# Fitting a nanobody to a DUF1330 domain

This site asks a binder to handle two kinds of chemistry at once. A helix presents small and nonpolar side chains interspersed with acidic ones, while the neighbouring strands present arginines and a glutamate. A nanobody (VHH) has to cover the nonpolar surface without leaving the nearby charges poorly solvated.

The target, a DUF1330 domain-containing protein: MKAYWITRCHVHNADEYAEYVSLAGPAITGHGGKFLVRGGAQVELEGGPYERTVLVEFNSMEEANACYHSVEYKNALAFSENSSNRHVVLVEGVE

The starting nanobody: QVQLVESGGGLVQAGGSLRLSCAASGNIPRIYTMGWYRQTPGSQRELVATIVMDRKRPAGNTNYVDSVKGRFTISGDNAKNTVYLQMSSLKPEDTAVYYCNLEQFGIETLREYEYWGQGTQVTVSS

The predicted pose of the binder on its target:
């Protein structure tokens, strides 16, 4: 079963968040994540404001979970904690 | 706009070494990620190594795919916006086109932008 990492994000310190992004991208790719959405243009139909959305596909929930708890990703998280508000979820796909 | 120029590819015997370089020019932000990917015909482009570049601190925070750990080293020269891939103990399986990549986060758009070089061929003969 594929797994999906979904982030809905409100950024209030973009300079600090850029540090998170620079570390998180390689951490995710290095653990087998494939970015399907990386802050593309969006229409917020309900809820918000969460103006940035990221969607990552992993081959399994185990890989996605290992990525999130990895040292590499944990190092990135330090730069998102005070720069943004985020809803981050790992969800199993239908295939 | 960002332009990437790779160099250093070529033909080498198994067990040998090569050093790739990639210079970035244009509108380069304070912090960005550079790296190397490789591709063989009929396959998807795969990650080789990445490094975080920052004009205000030394390049660091490297990441490698498992198949090159211990053999390849990525490094950066922040003053020249240039990254290097030192490849050692080369195997025929390392034969591919190697592409330089730059990823940056737009602080005004909150969107990520990606740039690629034209690629450089590395051929490892048995």
């Amino acid at each position: 079963m594929k797994a999906y990492w979904i982030t809905r994000c409100h950024v209030h310190n973009a300079d600090e968040y850029a540090e998170y992004v620079s570390l998180a991208g390689p951490a995710i790719t290095g653990h087998g994540g494939k970015f399907l959405v990386r802050g593309g243009a969006q229409v917020e139909l309900e809820g918000g404001p969460y103006e940035r959305t990221v969607l990552v596909e992993f081959n399994s929930m185990e890989e996605a979970n290992a990525c999130y708890h990895s040292v590499e990703y944990k190092n990135a998280l330090a730069f998102s904690e005070n720069s943004s508000n985020r809803h981050v979820v790992l969800v199993e796909g239908v295939e | 706009q960002v332009q990437l120029v790779e160099s250093g590819g070529g033909l080498v015997q198994a067990g040998g070494s090569l050093r790739l370089s990639c210079a970035a020019s244009g509108n380069i932000p304070r912090i960005y990620t550079m790296g190397w990917y490789r591709q063989t015909p009929g396959s998807q482009r795969e990650l080789v190594a990445t490094i975080v570049m920052d004009r205000k601190r030394p390049a660091g925070n490297t990441n490698y795919v498992d198949s090159v750990k211990g053999r390849f080293t990525i490094s950066g020269d922040n003053a020249k916006n240039t990254v290097y891939l030192q490849m050692s103990s080369l195997k025929p399986e390392d034969t591919a086109v190697y592409y330089c990549n730059l990823e940056q986060f737009g602080i005004e758009t909150l969107r990520e932008y990606e740039y690629w070089g034209q690629g450089t061929q590395v051929t490892v003969s048995s």

Numbering is sequential along each chain, with no antibody scheme applied. All structures and binding outcomes here are computed predictions, with no measured affinities behind them. Each step makes substitutions in the reference, the best nanobody so far, and is compared with it.

## Step 1: T50I + R57G

In CDR2, T50 grazes target P26 and R57 forms a salt bridge with target E19. What T50I + R57G does, basically, is reduce predicted binding sharply. The variant has no reliable placement on the target. Losing the bridge or the threonine hydroxyl could be responsible.

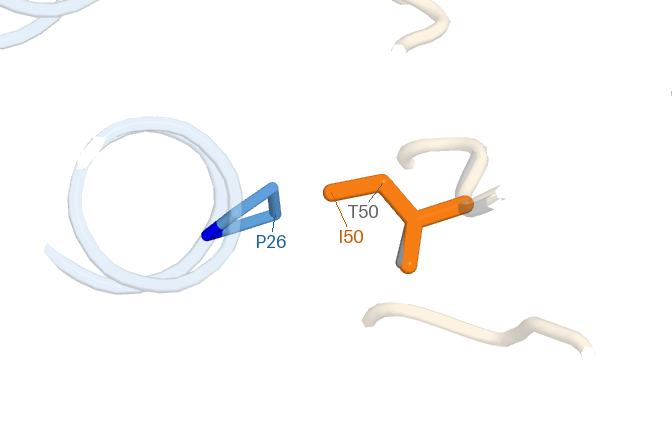
T50I near target P26, with the variant laid onto the earlier design's pose; in close-ups the old side chain is gray, the new one orange and the target's residues blue. Each close-up shows one of several predicted models, with close polar atoms joined by dashes; some don't hold up in repeat predictions, and the text doesn't count them.

## Step 2: R57K + I107V

R57 pairs with target E19, and I107 in CDR3 rests against target A14. Given R57K + I107V, the binder is predicted to bind no differently. Both contacts survive, presumably because lysine keeps the charge and valine the branched nonpolar shape.

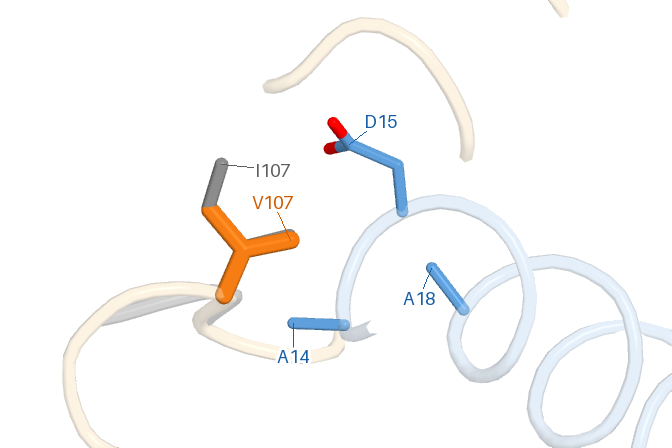
I107V with target A14, D15 and A18.

## Step 3: L110Y

L110 in CDR3 lies against target V11 and E51 and makes a backbone hydrogen bond to target R52. When L110Y is introduced, predicted binding is weakened. The model cannot settle on a binding mode, so there are no dependable contacts to explain why.

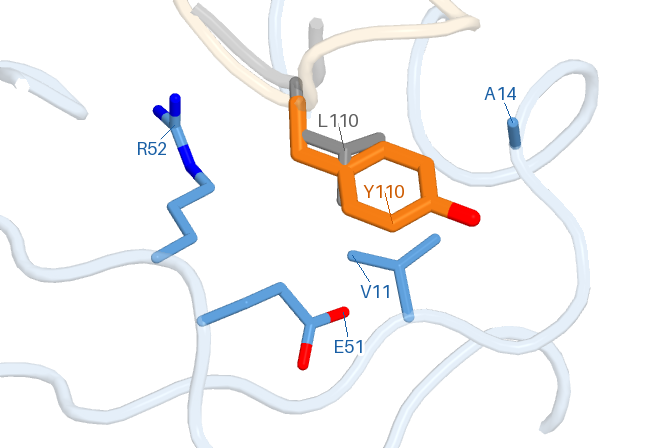
L110Y with target V11, A14, E51 and R52.

## Step 4: I31L + L110Y

I31 in CDR1 covers target A18, E19 and S22, while L110 meets target V11, E51 and R52. The computed binding outlook for this pair is neutral. L31 loses target S22, Y110 keeps leucine's contacts and also leans on R52, and binder E114 gains a salt bridge to target R38. Tyrosine apparently can fit here, depending on its context.

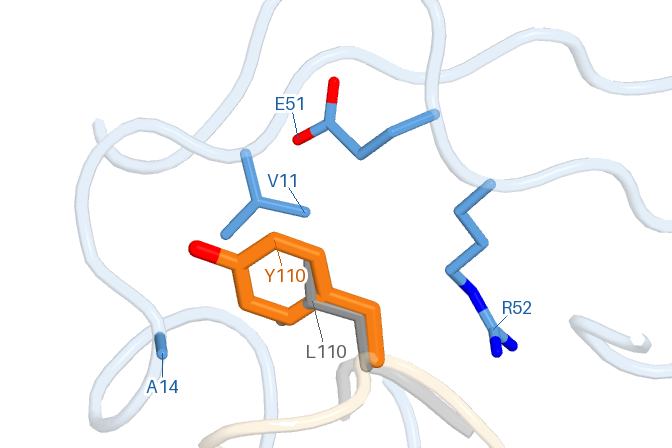
L110Y with target V11, A14, E51 and R52.

## Step 5: F105I + L110R

F105 in CDR3 nestles among target Y17, A18, V21 and R52, and L110 adjoins target V11 and E51. Together these substitutions cut predicted binding severely, and the docking becomes uncertain. Isoleucine may underfill the ring's space, or arginine may be repelled by target R52.

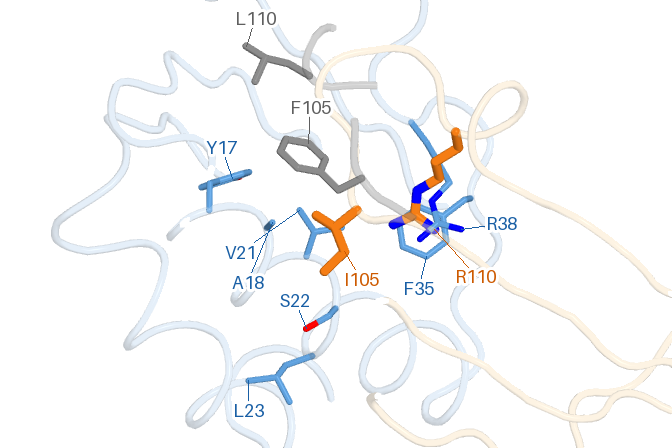
F105I + L110R, with the variant laid onto the earlier design's pose, and target Y17, A18, V21, S22, L23, F35 and R38.

## Step 6: T33P + L110Y

T33 in CDR1 hydrogen-bonds to the backbone of target S22, and L110 sits by target V11 and E51. With both replaced, the binder is expected to bind about as well. P33 contacts target S22 and P26, and Y110 sits as in step 4. Binder I31 gains a backbone hydrogen bond to target S22 and E114 bridges to target R38, but I31 leaves target A18 and V52 leaves S22. The gains and losses may cancel.

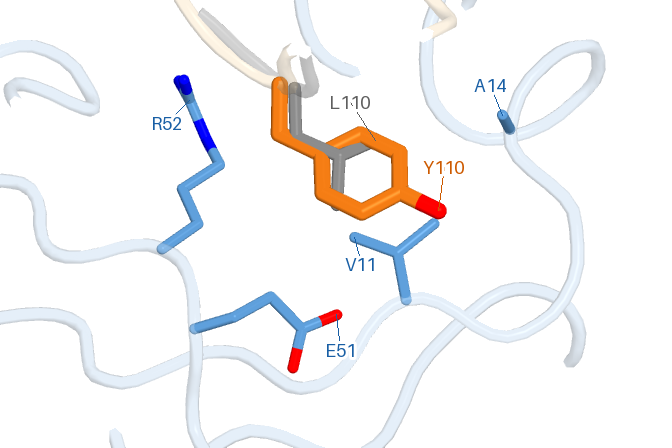
L110Y with target V11, A14, E51 and R52.

## Step 7: T33V + R55K

T33 hydrogen-bonds to target S22, whereas R55 in CDR2 has no lasting target contact. When T33V + R55K is introduced, predicted binding improves, and this becomes the reference. V33 fits against target S22 and P26, while K55 stays uninvolved. Swapping a hydroxyl for a methyl plausibly suits the nonpolar proline ring, although neither substitution is tested alone.

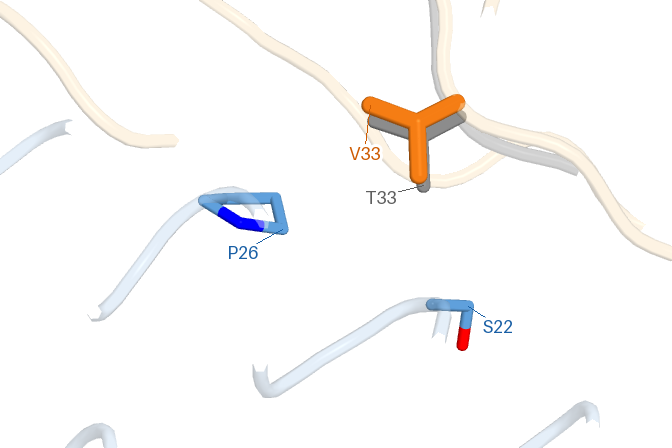
T33V with target S22 and P26.

## Step 8: V52L + L110S

Binder V52 in CDR2 touches target S22, and L110 covers target V11 and E51. The predicted binding outlook is strongly negative. No convincing complex emerges. Serine would give up nonpolar coverage and leucine could crowd the helix, but the two effects cannot be separated.

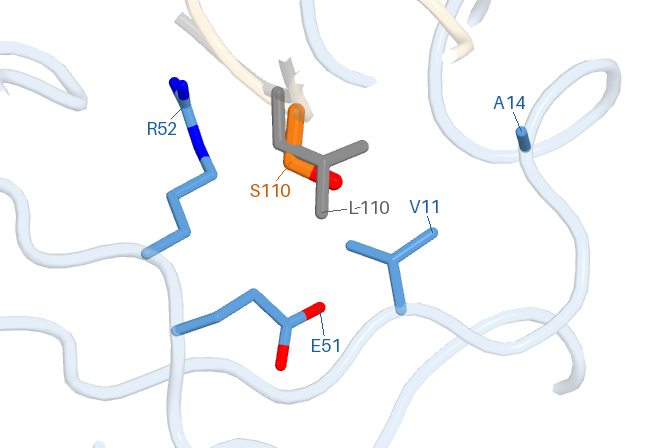
L110S with target V11, A14, E51 and R52.

## Step 9: I31L + V33A

I31 contacts target A18, E19 and S22, and V33 contacts target S22 and P26. What this pair does is reduce predicted binding. L31 keeps its partners and binder E114 bridges to target R38, but A33 only brushes S22 and P26. Alanine is probably too small, though I31L may contribute.

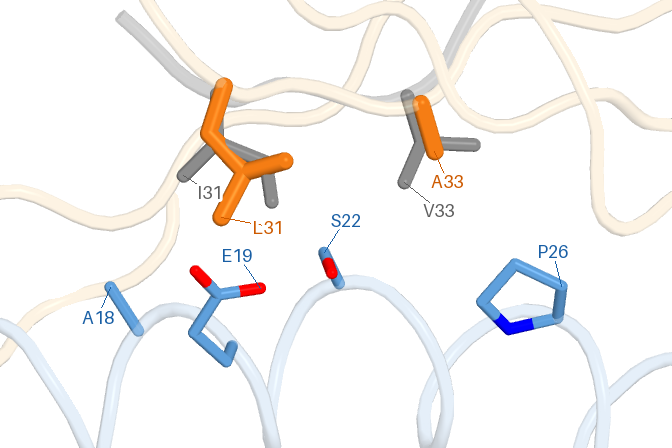
I31L + V33A with target A18, E19, S22 and P26.

## Step 10: R57K

R57 forms its salt bridge with target E19. Given R57K alone, the binder is expected to bind no differently. Lysine keeps the bridge, suggesting that either cation serves.

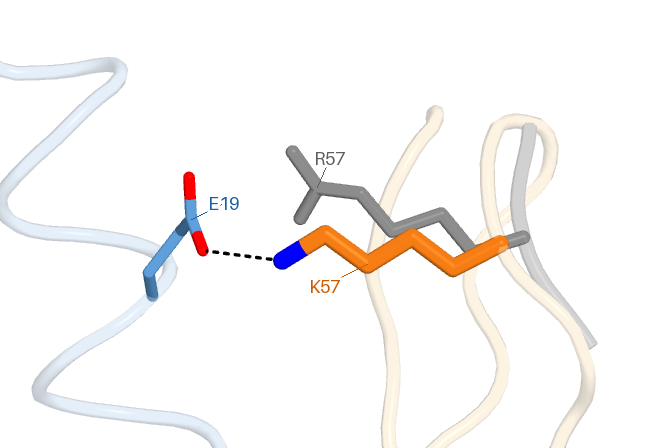
R57K with target E19.

## Step 11: G106D

G106 in CDR3 makes no consistent contact with the target. When G106D is introduced, predicted binding improves, and the substitution joins the reference. D106 makes none either, so contacts do not explain the gain. Replacing a flexible glycine might steady the loop.

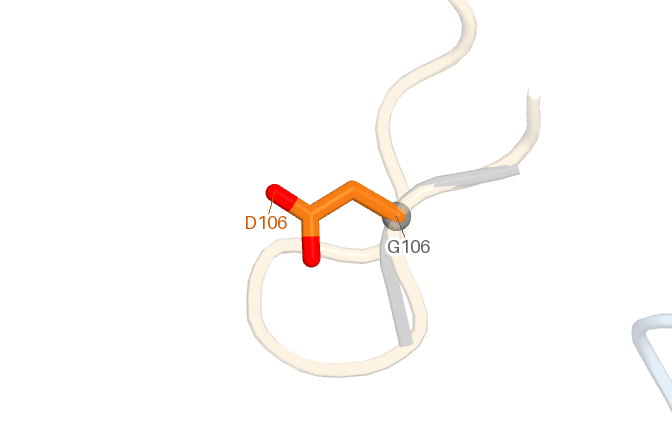
G106D, with no target residue close enough to be drawn.

## Step 12: T50I + L110F

T50 now rests on target P26, and L110 on target V11 and E51. The modelled binding outlook is much worse. I50 retains P26, and F110 keeps leucine's contacts while adding target A14 and R52. Binder I31 loses target S22, and binder D54 is no longer near the like-charged target E19. These shifts hardly explain so large a drop. T50I is shared with step 1, making it suspect, but it is never isolated.

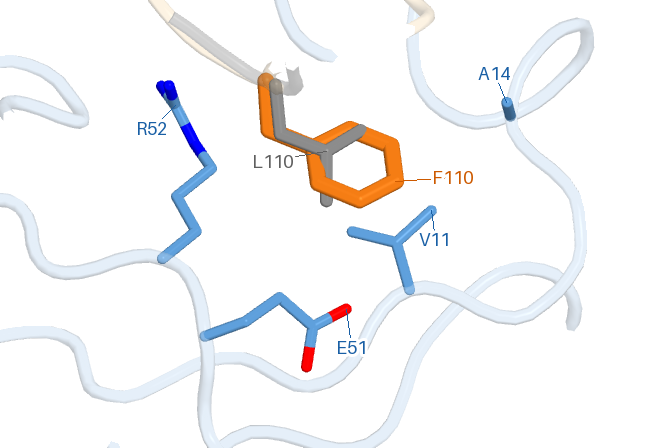
L110F with target V11, A14, E51 and R52.

## Step 13: I107V

I107 lies against target A14. What I107V does is leave predicted binding as it was. Valine still reaches A14, so the extra carbon seems dispensable.

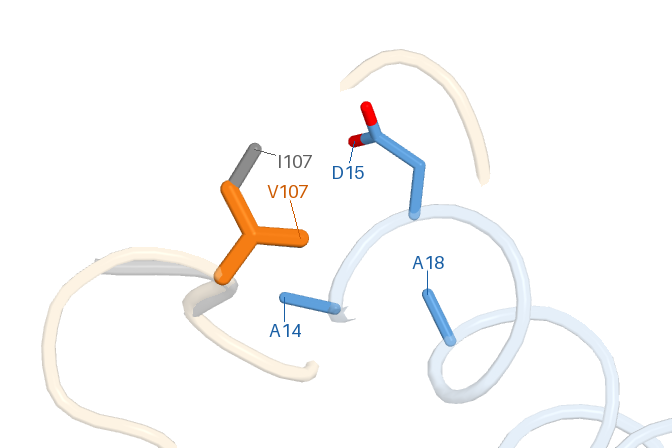
I107V with target A14, D15 and A18.

## Step 14: E103D + E112D

In CDR3, E103 forms a salt bridge with target R38. E112 bridges to target R38 and R52, lies against both and V21, and shares a backbone hydrogen bond with R38. With both glutamates shortened, the binder is predicted to bind better, and this becomes the reference. The bridges and backbone bond persist, though D112 sheds its packing against V21 and R52. Shorter side chains may hold the same charge pairs with less flexibility to lose.

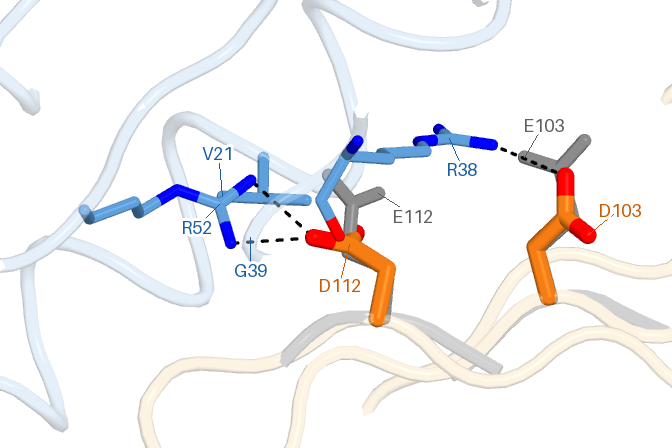
E103D + E112D with target V21, R38, G39 and R52.

## Step 15: F105Y

F105 sits among target Y17, A18, V21 and R52. When F105Y is introduced, predicted binding is weakened. The ring keeps the same neighbours, so the added hydroxyl may be costly to bury in this largely nonpolar niche.

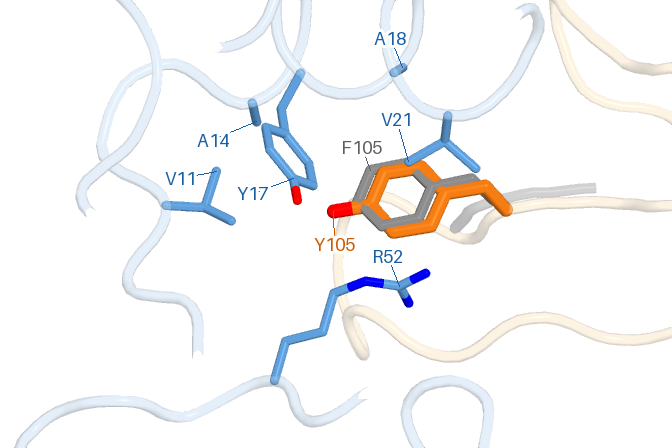
F105Y with target V11, A14, Y17, A18, V21 and R52.

## Step 16: D103Y

D103 pairs with target R38. The computed binding outlook for D103Y is negative. Tyrosine contacts target V21 and R38 and hydrogen-bonds to R38, but the salt bridge is gone. Binder L110 and D112 also lose their backbone bonds to the target, and binder R111 leaves target G39, suggesting that the ring displaces the loop.

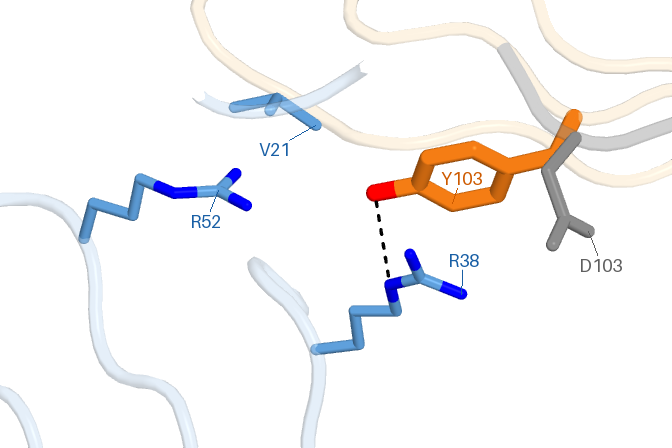
D103Y with target V21, R38 and R52.

## Step 17: R57G + I107K

R57 bridges to target E19, and I107 touches target A14. What this pair does is greatly reduce predicted binding. K107 contacts target A14, D15 and A18 and forms a salt bridge with D15, but G57 holds nothing. Binder R30 also loses its bridge to E19, and I31 loses target A18 and S22. As in step 1, removing R57 may loosen the grip on the helix, though it is never removed alone.

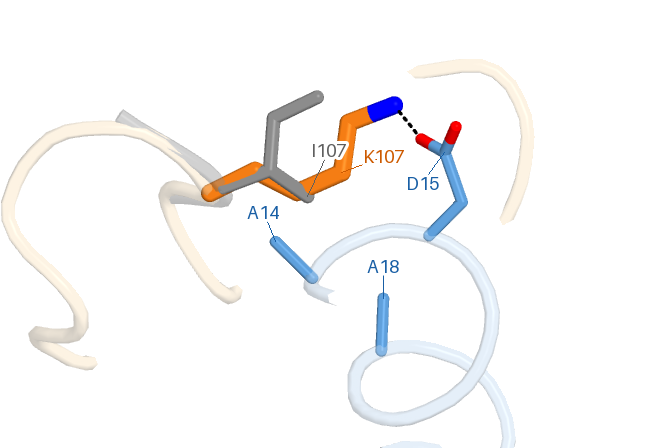
I107K with target A14, D15 and A18.

## Step 18: D112N

D112 bridges to target R38 and R52 and shares a backbone hydrogen bond with R38. Given D112N, the binder is predicted to bind no differently. Asparagine keeps the backbone bond and packing with R38 and hydrogen-bonds to R52, so the charge appears optional. The reference keeps D112.

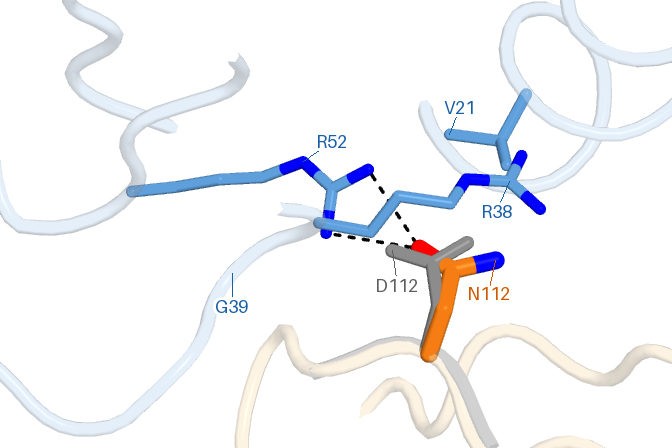
D112N with target V21, R38, G39 and R52.

## What this target wants from a binder

The best design comes from step 14 and carries T33V + R55K + E103D + G106D + E112D. It is predicted to bind far better than the starting nanobody, with a confidently modelled interface.

Its sequence: QVQLVESGGGLVQAGGSLRLSCAASGNIPRIYVMGWYRQTPGSQRELVATIVMDKKRPAGNTNYVDSVKGRFTISGDNAKNTVYLQMSSLKPEDTAVYYCNLDQFDIETLRDYEYWGQGTQVTVSS

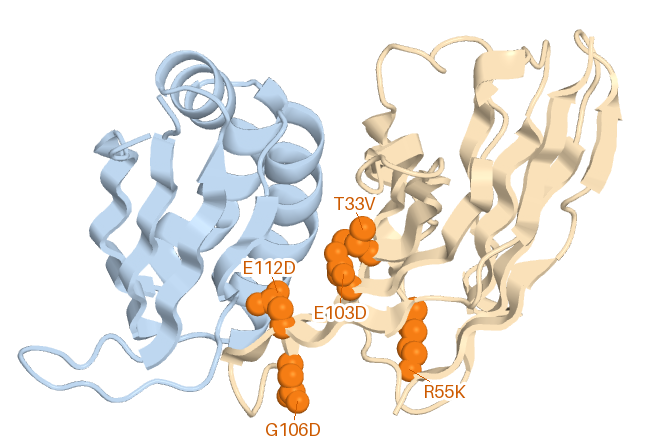
The whole final complex, with the target pale blue, the binder pale orange and side chains that differ from the start as orange spheres.

Along the target helix, the predictions favor branched nonpolar side chains: binder I31 over A18, E19 and S22, V33 over S22 and P26, and isoleucine or valine at 107 against A14. They favor phenylalanine at 105, beside target Y17 and V21. Target E19 is best met by cations, from binder R30 and arginine or lysine at 57.

On the strands, they favor aspartate at binder position 103 facing target R38, and aspartate or asparagine at 112, with the backbone bonds from 110 and 112 intact. Leucine is the dependable choice at 110. Aspartate at 106 helps without a steady target contact.

The predictions disfavor tyrosine at 103 or 105. They also warn against T50I, V52L, R57G, V33A, F105I, I107K and serine, arginine or phenylalanine at 110, although these appear only in pairs. Extra contacts alone do not ensure better predicted binding, and the computed gains here come from small changes that preserve the existing fit.